# Reading a minibinder interface on ketohydroxyglutarate aldolase

The target is a bacterial ketohydroxyglutarate aldolase, an enzyme that cleaves a carbon–carbon bond in a small keto acid.

Target sequence: MLNSELQLKLKEQKILPILNTTTLSNDIDRLSKYLEKNRSIRYIEVTLRENQSFDIALELQKHFTKHKFGLGSVLTKEDFIKGQDHNFNFFVSPGIVDEVLEINNLLYIPGAETVSEFIYLYKKGYKIIKFFPANLNGEQKKLQSIENILKDIKFIPTGGVNKDNINKYLDLKNVLCVGASNFEEF

The binder is an 88-residue helical miniprotein.

Starting binder: GLTFQEKLAIIKGLNVPELKIAIKIIKKKIAINLKILEILRARKNSPKTSKKEAEKIEDTMDEIEDILTADANLLNAAKRAVAEAEAQ

Here is the predicted structure of the unmutated complex.
Amino acid sequence: MLNSELQLKLKEQKILPILNTTTLSNDIDRLSKYLEKNRSIRYIEVTLRENQSFDIALELQKHFTKHKFGLGSVLTKEDFIKGQDHNFNFFVSPGIVDEVLEINNLLYIPGAETVSEFIYLYKKGYKIIKFFPANLNGEQKKLQSIENILKDIKFIPTGGVNKDNINKYLDLKNVLCVGASNFEEF
Amino acid sequence: GLTFQEKLAIIKGLNVPELKIAIKIIKKKIAINLKILEILRARKNSPKTSKKEAEKIEDTMDEIEDILTADANLLNAAKRAVAEAEAQ
Repeated sequence: MLNSELQLKLKEQKILPILNTTTLSNDIDRLSKYLEKNRSIRYIEVTLRENQSFDIALELQKHFTKHKFGLGSVLTKEDFIKGQDHNFNFFVSPGIVDEVLEINNLLYIPGAETVSEFIYLYKKGYKIIKFFPANLNGEQKKLQSIENILKDIKFIPTGGVNKDNINKYLDLKNVLCVGASNFEEF
Repeated sequence: GLTFQEKLAIIKGLNVPELKIAIKIIKKKIAINLKILEILRARKNSPKTSKKEAEKIEDTMDEIEDILTADANLLNAAKRAVAEAEAQ
């Protein structure tokens, strides 16, 4: 279950930058330039998609001491434990990882795409959900259609966010922020 | 003060009764610090608070957020250790 402070900070920053790792030097350079220009950003997600991604995430956490890093693409309990043991700030999966639901409470943001999944997560105490992949699942129209049904859930739409649609998401009452790997474009 | 890794090592070495005590303590610390953040946020956003004072309050809130992250990770480690011991 995500704490209220993380929720407020994500809402203030509007964009959750998602870094797909390359090399440490390139990733430091990209983030340094981006964060210098975007002083409201405090939380960054780093995906675990490459063999070296975790080691890069560790070094980014050490390098950017004023920013807070979470892990994305968390697919297994083992990756979640590894991140917990290195004090990462939050954890994101592209879908529901049941093993993590039972032992995680404050720092896990599960992914989901269907109303049944949203209800399931809500009943487990998860009120912040990554809506992923948003561009394949009805986009802002789907989230707008359930706003009055699932009033306590806030979404992080991720997948296909661009300059043309970002404000359509952010204008919704049930959207917390957007997730974007193309964060430099905004 | 102990580092996060030192605290984690302590948690991993506890037996189940000690872990259950640690869980209760960590939960209380989290609840207290969340309440402190609510108070600080209200003060930061007060129209009577100068910009300079608001910046100092934000720095304090950032420190408390780091404590909350560490405590959340330690809480989950303690819960995990209990679950593993009880599955044996």

The target's site spans a helix carrying E5, L8, K9 and E12, strand residues Y43 and K68, a helix and loop around Q84–N89, and a loop at I103–L107. Nothing here comes from experiment: all structures and binding effects are computed predictions.

Each design adds substitutions to the template, meaning the best binder so far.

## Q5H, L37R and A72N

What happens when all three binder helices change together?

Result: Predicted affinity is lower. On helix 1, H5 trades a hydrogen bond to the backbone of target D85 for packing against target H86. On helix 2, R37 adds hydrogen bonds to target N3 and S4. On helix 3, N72 puts a polar amide where alanine meets target L106 and L107, possibly a poor match for those leucines.

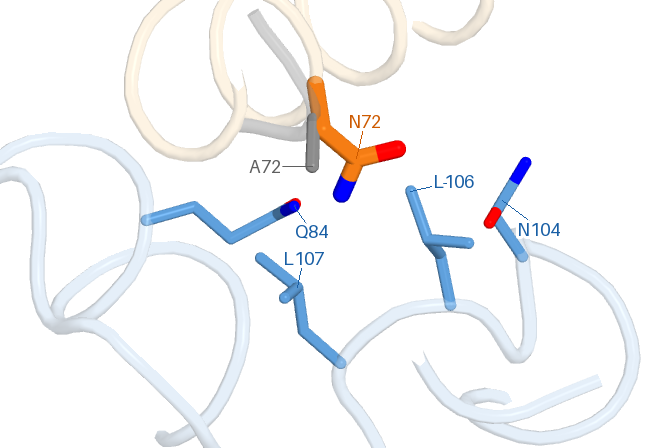
A72N near target Q84, N104, L106 and L107, with the old side chain gray, the new one orange and target residues blue. In every panel, a dashed line is a polar contact in that particular model; some don't hold up in repeat predictions, and the text doesn't count them.

## L8K and D62Q

How do a lysine on helix 1 and an amide on helix 3 fare?

Result: The pair is predicted to destabilize the complex. K8 forms a salt bridge with target D85, but binder K12 loses its own, so the new lysine seems merely to replace a neighbor. Q62 gives up the aspartate's salt bridge to target R42.

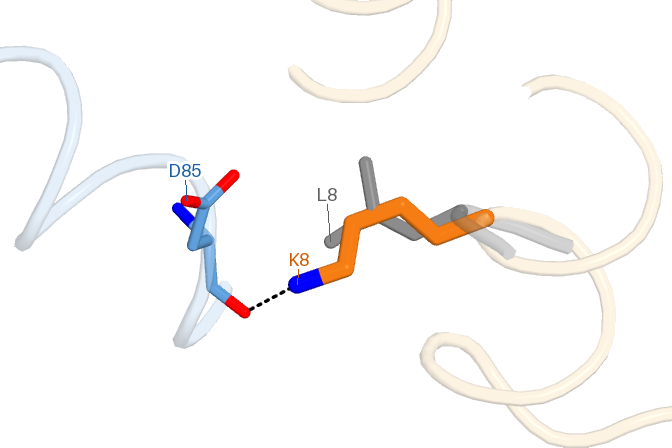
L8K beside target D85.

## F4L, K12M and N73A

What if three residues facing target Q84–F88 become aliphatic?

Result: Predicted affinity is much lower, and no reliable binding pose emerges. In the template, F4 rests on target D85 and N87, K12 pairs with D85, and N73 hydrogen-bonds to target N87 and the F88 backbone. Methionine and alanine cannot reproduce those polar links, though the individual costs are unknown.

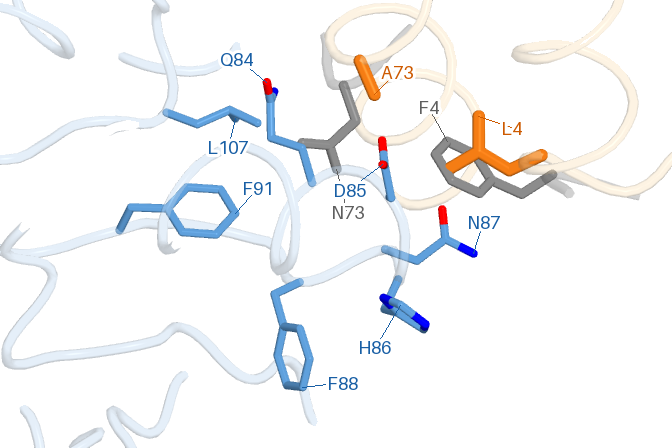
F4L and N73A near target Q84–F88, F91 and L107.

## R41Y, D62A and E65D

What follows from removing two charges and shortening a glutamate?

Result: Predicted affinity is about the same, so the template stays. Y41 still packs on target L8 but loses the salt bridge to target E5, and A62 loses the one to target R42. D65 keeps the hydrogen bond to target Y43 and switches its charge partner from target K9 to K68. Binder K44 also pairs with target E12, so gains may offset losses.

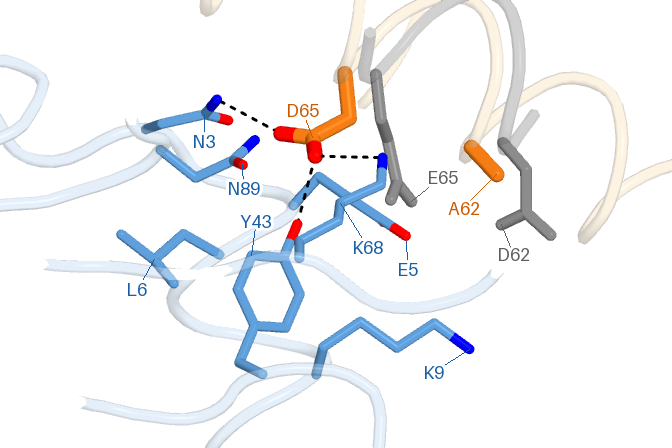
E65D and D62A among target N3, E5, K9, Y43 and K68.

## E58W and L75Q

How does helix 3 respond to a tryptophan and a glutamine?

Result: Predicted affinity is essentially unchanged, and neither substitution is kept. W58 exchanges a salt bridge with target K9 for packing on target R42, while binder D62 picks up K9, perhaps compensating. Position 75 has no consistent target contact either way.

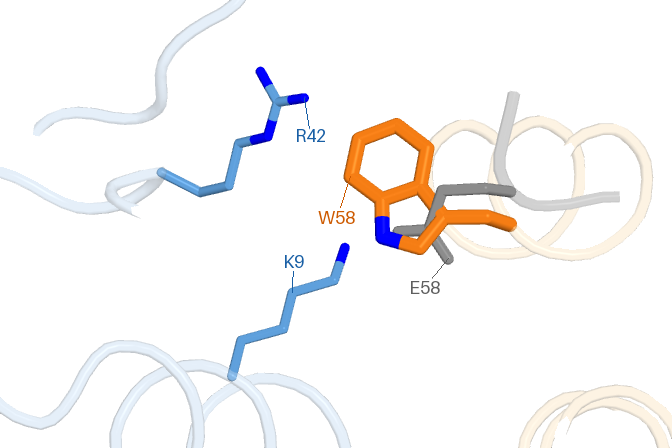
E58W beside target K9 and R42.

## F4H, E58W and E65H

What if that tryptophan comes with two histidines?

Result: This combination is predicted to destabilize the complex strongly. H4 keeps the phenylalanine's packing partners and hydrogen-bonds to the target Q84 backbone, but binder K12 loses target D85. H65 only grazes the target, giving up the salt bridge to K9 and hydrogen bond to Y43. Since W58 is tolerated in the previous design, the histidines are the likelier cause.

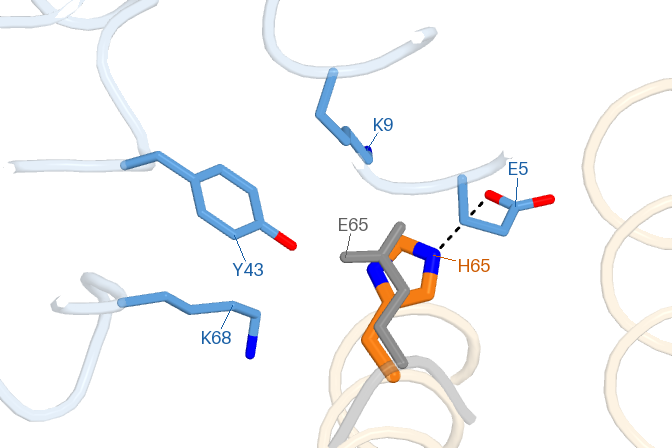
E65H near target E5, K9, Y43 and K68.

## L37K and N76K

What do lysines on helices 2 and 3 do?

Result: Predicted affinity is far lower, with no dependable pose. In the template, L37 packs on target E5 and N76 hydrogen-bonds to target N104 and N105. A long, charged side chain may fit poorly against that loop, but either lysine could be responsible.

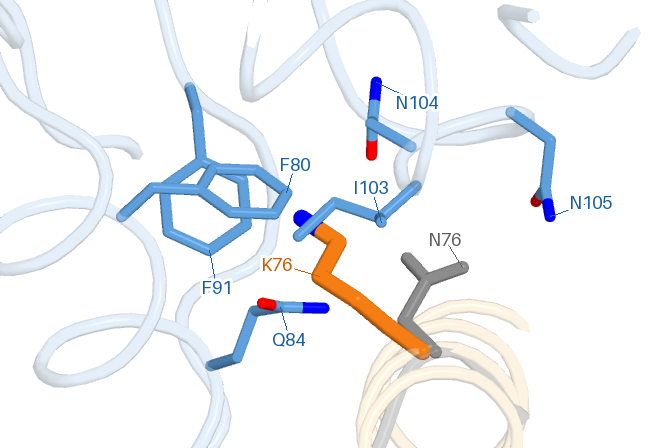
N76K, laid onto the earlier design's pose, near target Q84 and I103–N105.

## K44R and D62S

What comes of an arginine on helix 2 and a serine on helix 3?

Result: Predicted affinity is higher, and this design becomes the template. R44 remains near the like charge of target K9 but gains a salt bridge with target E12. S62 leaves target R42 and hydrogen-bonds to target K68 through both its backbone and its hydroxyl. Either change could supply the gain.

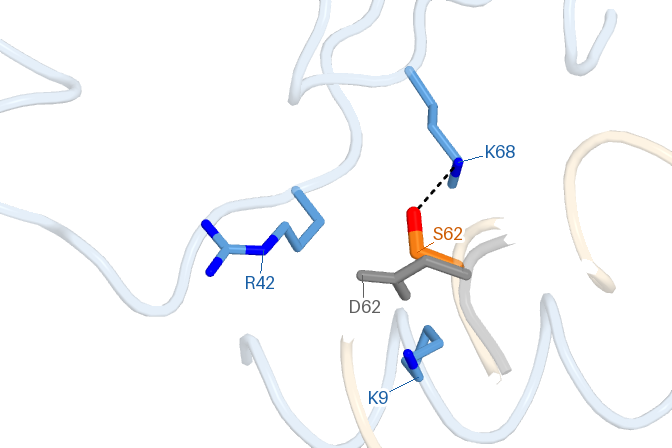
D62S near target K9, R42 and K68.

## F4Y, E65N and D66W

What happens when F4 gains a hydroxyl and two neighboring acids become neutral?

Result: The substitutions are predicted to destabilize the complex greatly. Y4 hydrogen-bonds to the target Q84 backbone but stops packing on D85. N65 retains only the bond to target Y43, and W66 merely rests against target K68. The salt bridges from these positions to target K9 and K68 vanish, as does the backbone bond from binder S62, suggesting that the lysines favor acidic partners.

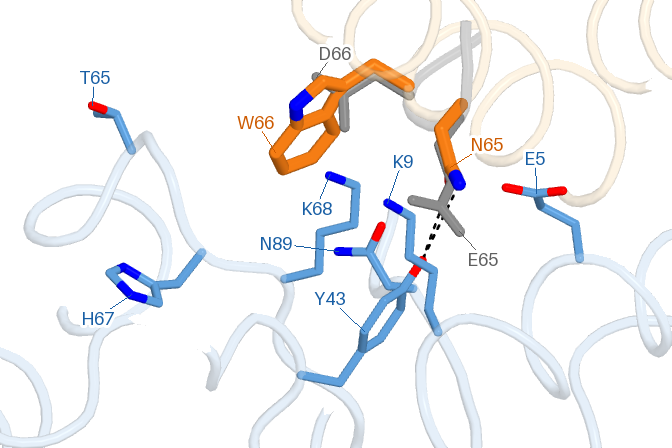
E65N and D66W near target E5, K9, Y43 and K68.

## E58R, E65D and D66G

How does helix 3 fare with arginine, aspartate and glycine in place of three acids?

Result: Predicted affinity is much lower. R58 makes no lasting contact, D65 bonds to target N3 and Y43 without pairing with a lysine, and G66 scarcely reaches target K68. Binder S62 also loses its hold on K68. Because E65D appears earlier without net harm, the wider loss of lysine partners, or glycine's tendency to loosen helices, is a more plausible explanation.

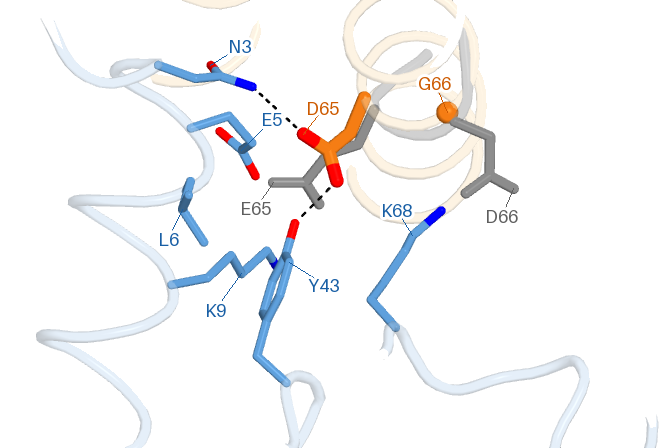
E65D and D66G near target N3, E5, K9, Y43 and K68.

## A70S and N76S

What do two serines on helix 3 change?

Result: Predicted affinity is lower. Position 70 only brushes target N87, before and after. N76, which in the current template packs on target Q84 and I103, gives way to a serine that hydrogen-bonds to Q84. These contacts do not clearly explain the decline.

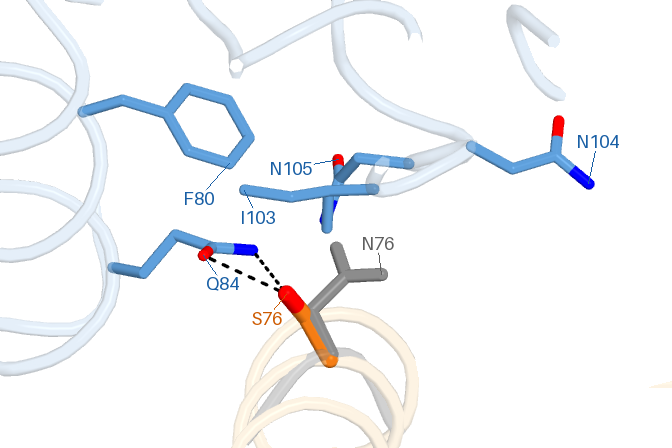
N76S near target F80, Q84 and I103–N105.

## L37N, N76S and A77T

What if S76 comes with an asparagine on helix 2 and a threonine next door?

Result: The trio is predicted to stabilize the complex and becomes the template. S76 again bonds to target Q84. N37 packs on target E5 as leucine did, perhaps suiting that charged surface better, and binder L68 joins it. T77 lightly touches target D85, while binder R80 loses its salt bridge there. With S76 present in both a loss and a gain, its companions evidently matter.

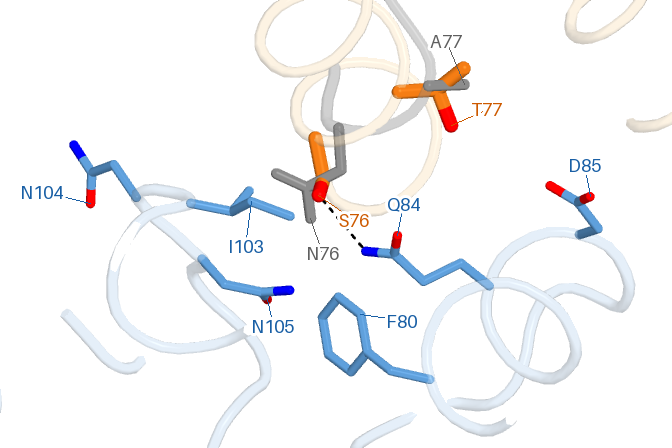
N76S and A77T near target Q84, D85 and I103–N105.

## L8I and R41H

What about a branched isomer on helix 1 and a histidine on helix 2?

Result: Here predicted affinity is lower. I8 largely loses leucine's contact with target D85. H41 hydrogen-bonds to target E12 but gives up salt bridges to target E5 and E12 and packing on target L8. The earlier tyrosine keeps that packing without net loss, so reach may matter alongside charge.

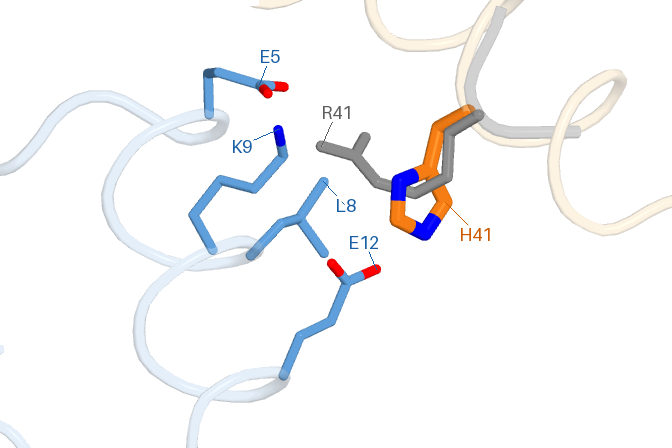
R41H near target E5, L8, K9 and E12.

## L8H, I30M and T69I

How does one substitution in each helix play out?

Result: The set is predicted to destabilize the complex severely. H8 hydrogen-bonds to target D85, and binder K12 loses its salt bridge, as with L8K. M30 leaves target L106. I69 still packs on target N89 but lacks the hydroxyl for threonine's hydrogen bond. Binder N37 and E65 also stop packing on target E5, so the damage may be spread out.

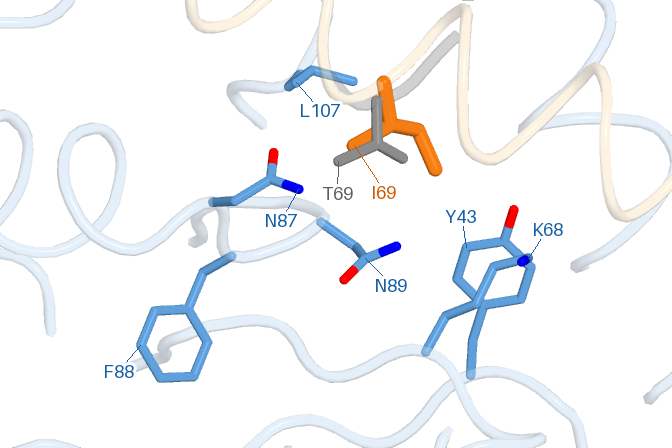
T69I near target Y43, K68, N87–N89 and L107.

## N37L, E58Q and S76N

What if two starting residues return and E58 becomes an amide?

Result: Predicted affinity is lower, so the template stands. L37 still meets target E5, N76 trades the bond to target Q84 for one to N104, and Q58 loses the salt bridge to target K9. Binder R44 also loses target E12. The reversions cannot be separated from the lost charge.

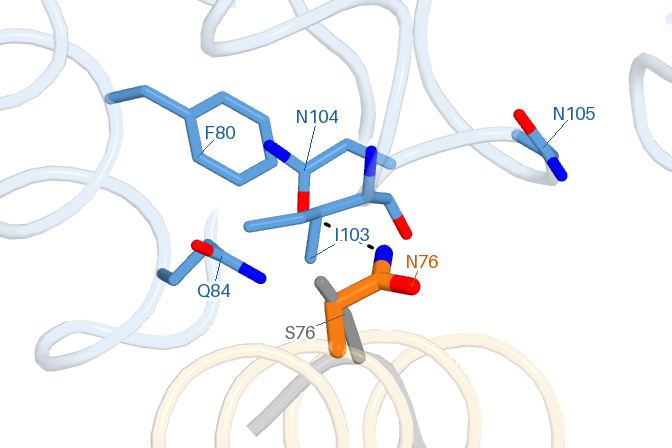
S76N near target F80, Q84 and I103–N105.

## What this target wants from a binder

The best design carries L37N, K44R, D62S, N76S and A77T. Its predicted affinity is far higher than the starting binder's, and its interface is modelled with confidence.

Final binder: GLTFQEKLAIIKGLNVPELKIAIKIIKKKIAINLKINEILRARRNSPKTSKKEAEKIEDTMSEIEDILTADANLLSTAKRAVAEAEAQ

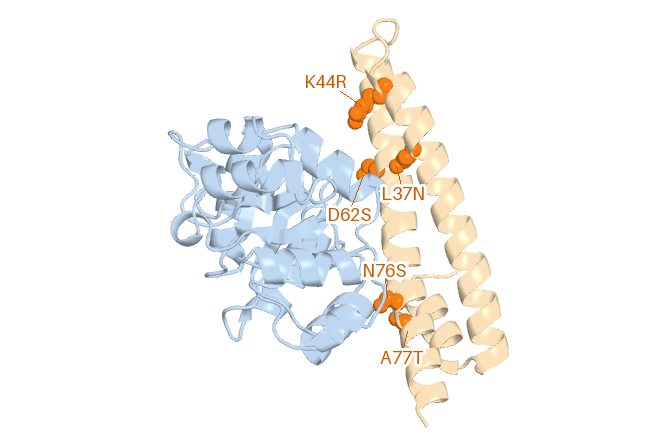
The final complex, with the target pale blue, the binder pale orange and side chains that differ from the start as orange spheres.

The predictions favor matching charges: binder R41 and R44 against target E5 and E12, acidic E58, E65 and D66 against target K9 and K68, and K12 against target D85. Some of these salt bridges can be traded when other contacts compensate.

Small or medium polar side chains suit the rest of helix 3, with binder S62 bonding to target K68, T69 to N89, N73 to N87 and the F88 backbone, and S76 to Q84. Binder N37 sits against target E5. Nonpolar packing comes from binder F4 and L8 near target D85, and from I30 and A72 at the target's L106–L107 loop.

The predictions argue against stripping several acids from helix 3, crowding K12 with a polar residue at binder position 8, removing the hydrogen-bonding groups at 69 and 73, or placing lysines at 37 and 76. Since every design changes several residues, these preferences are inferences from combinations.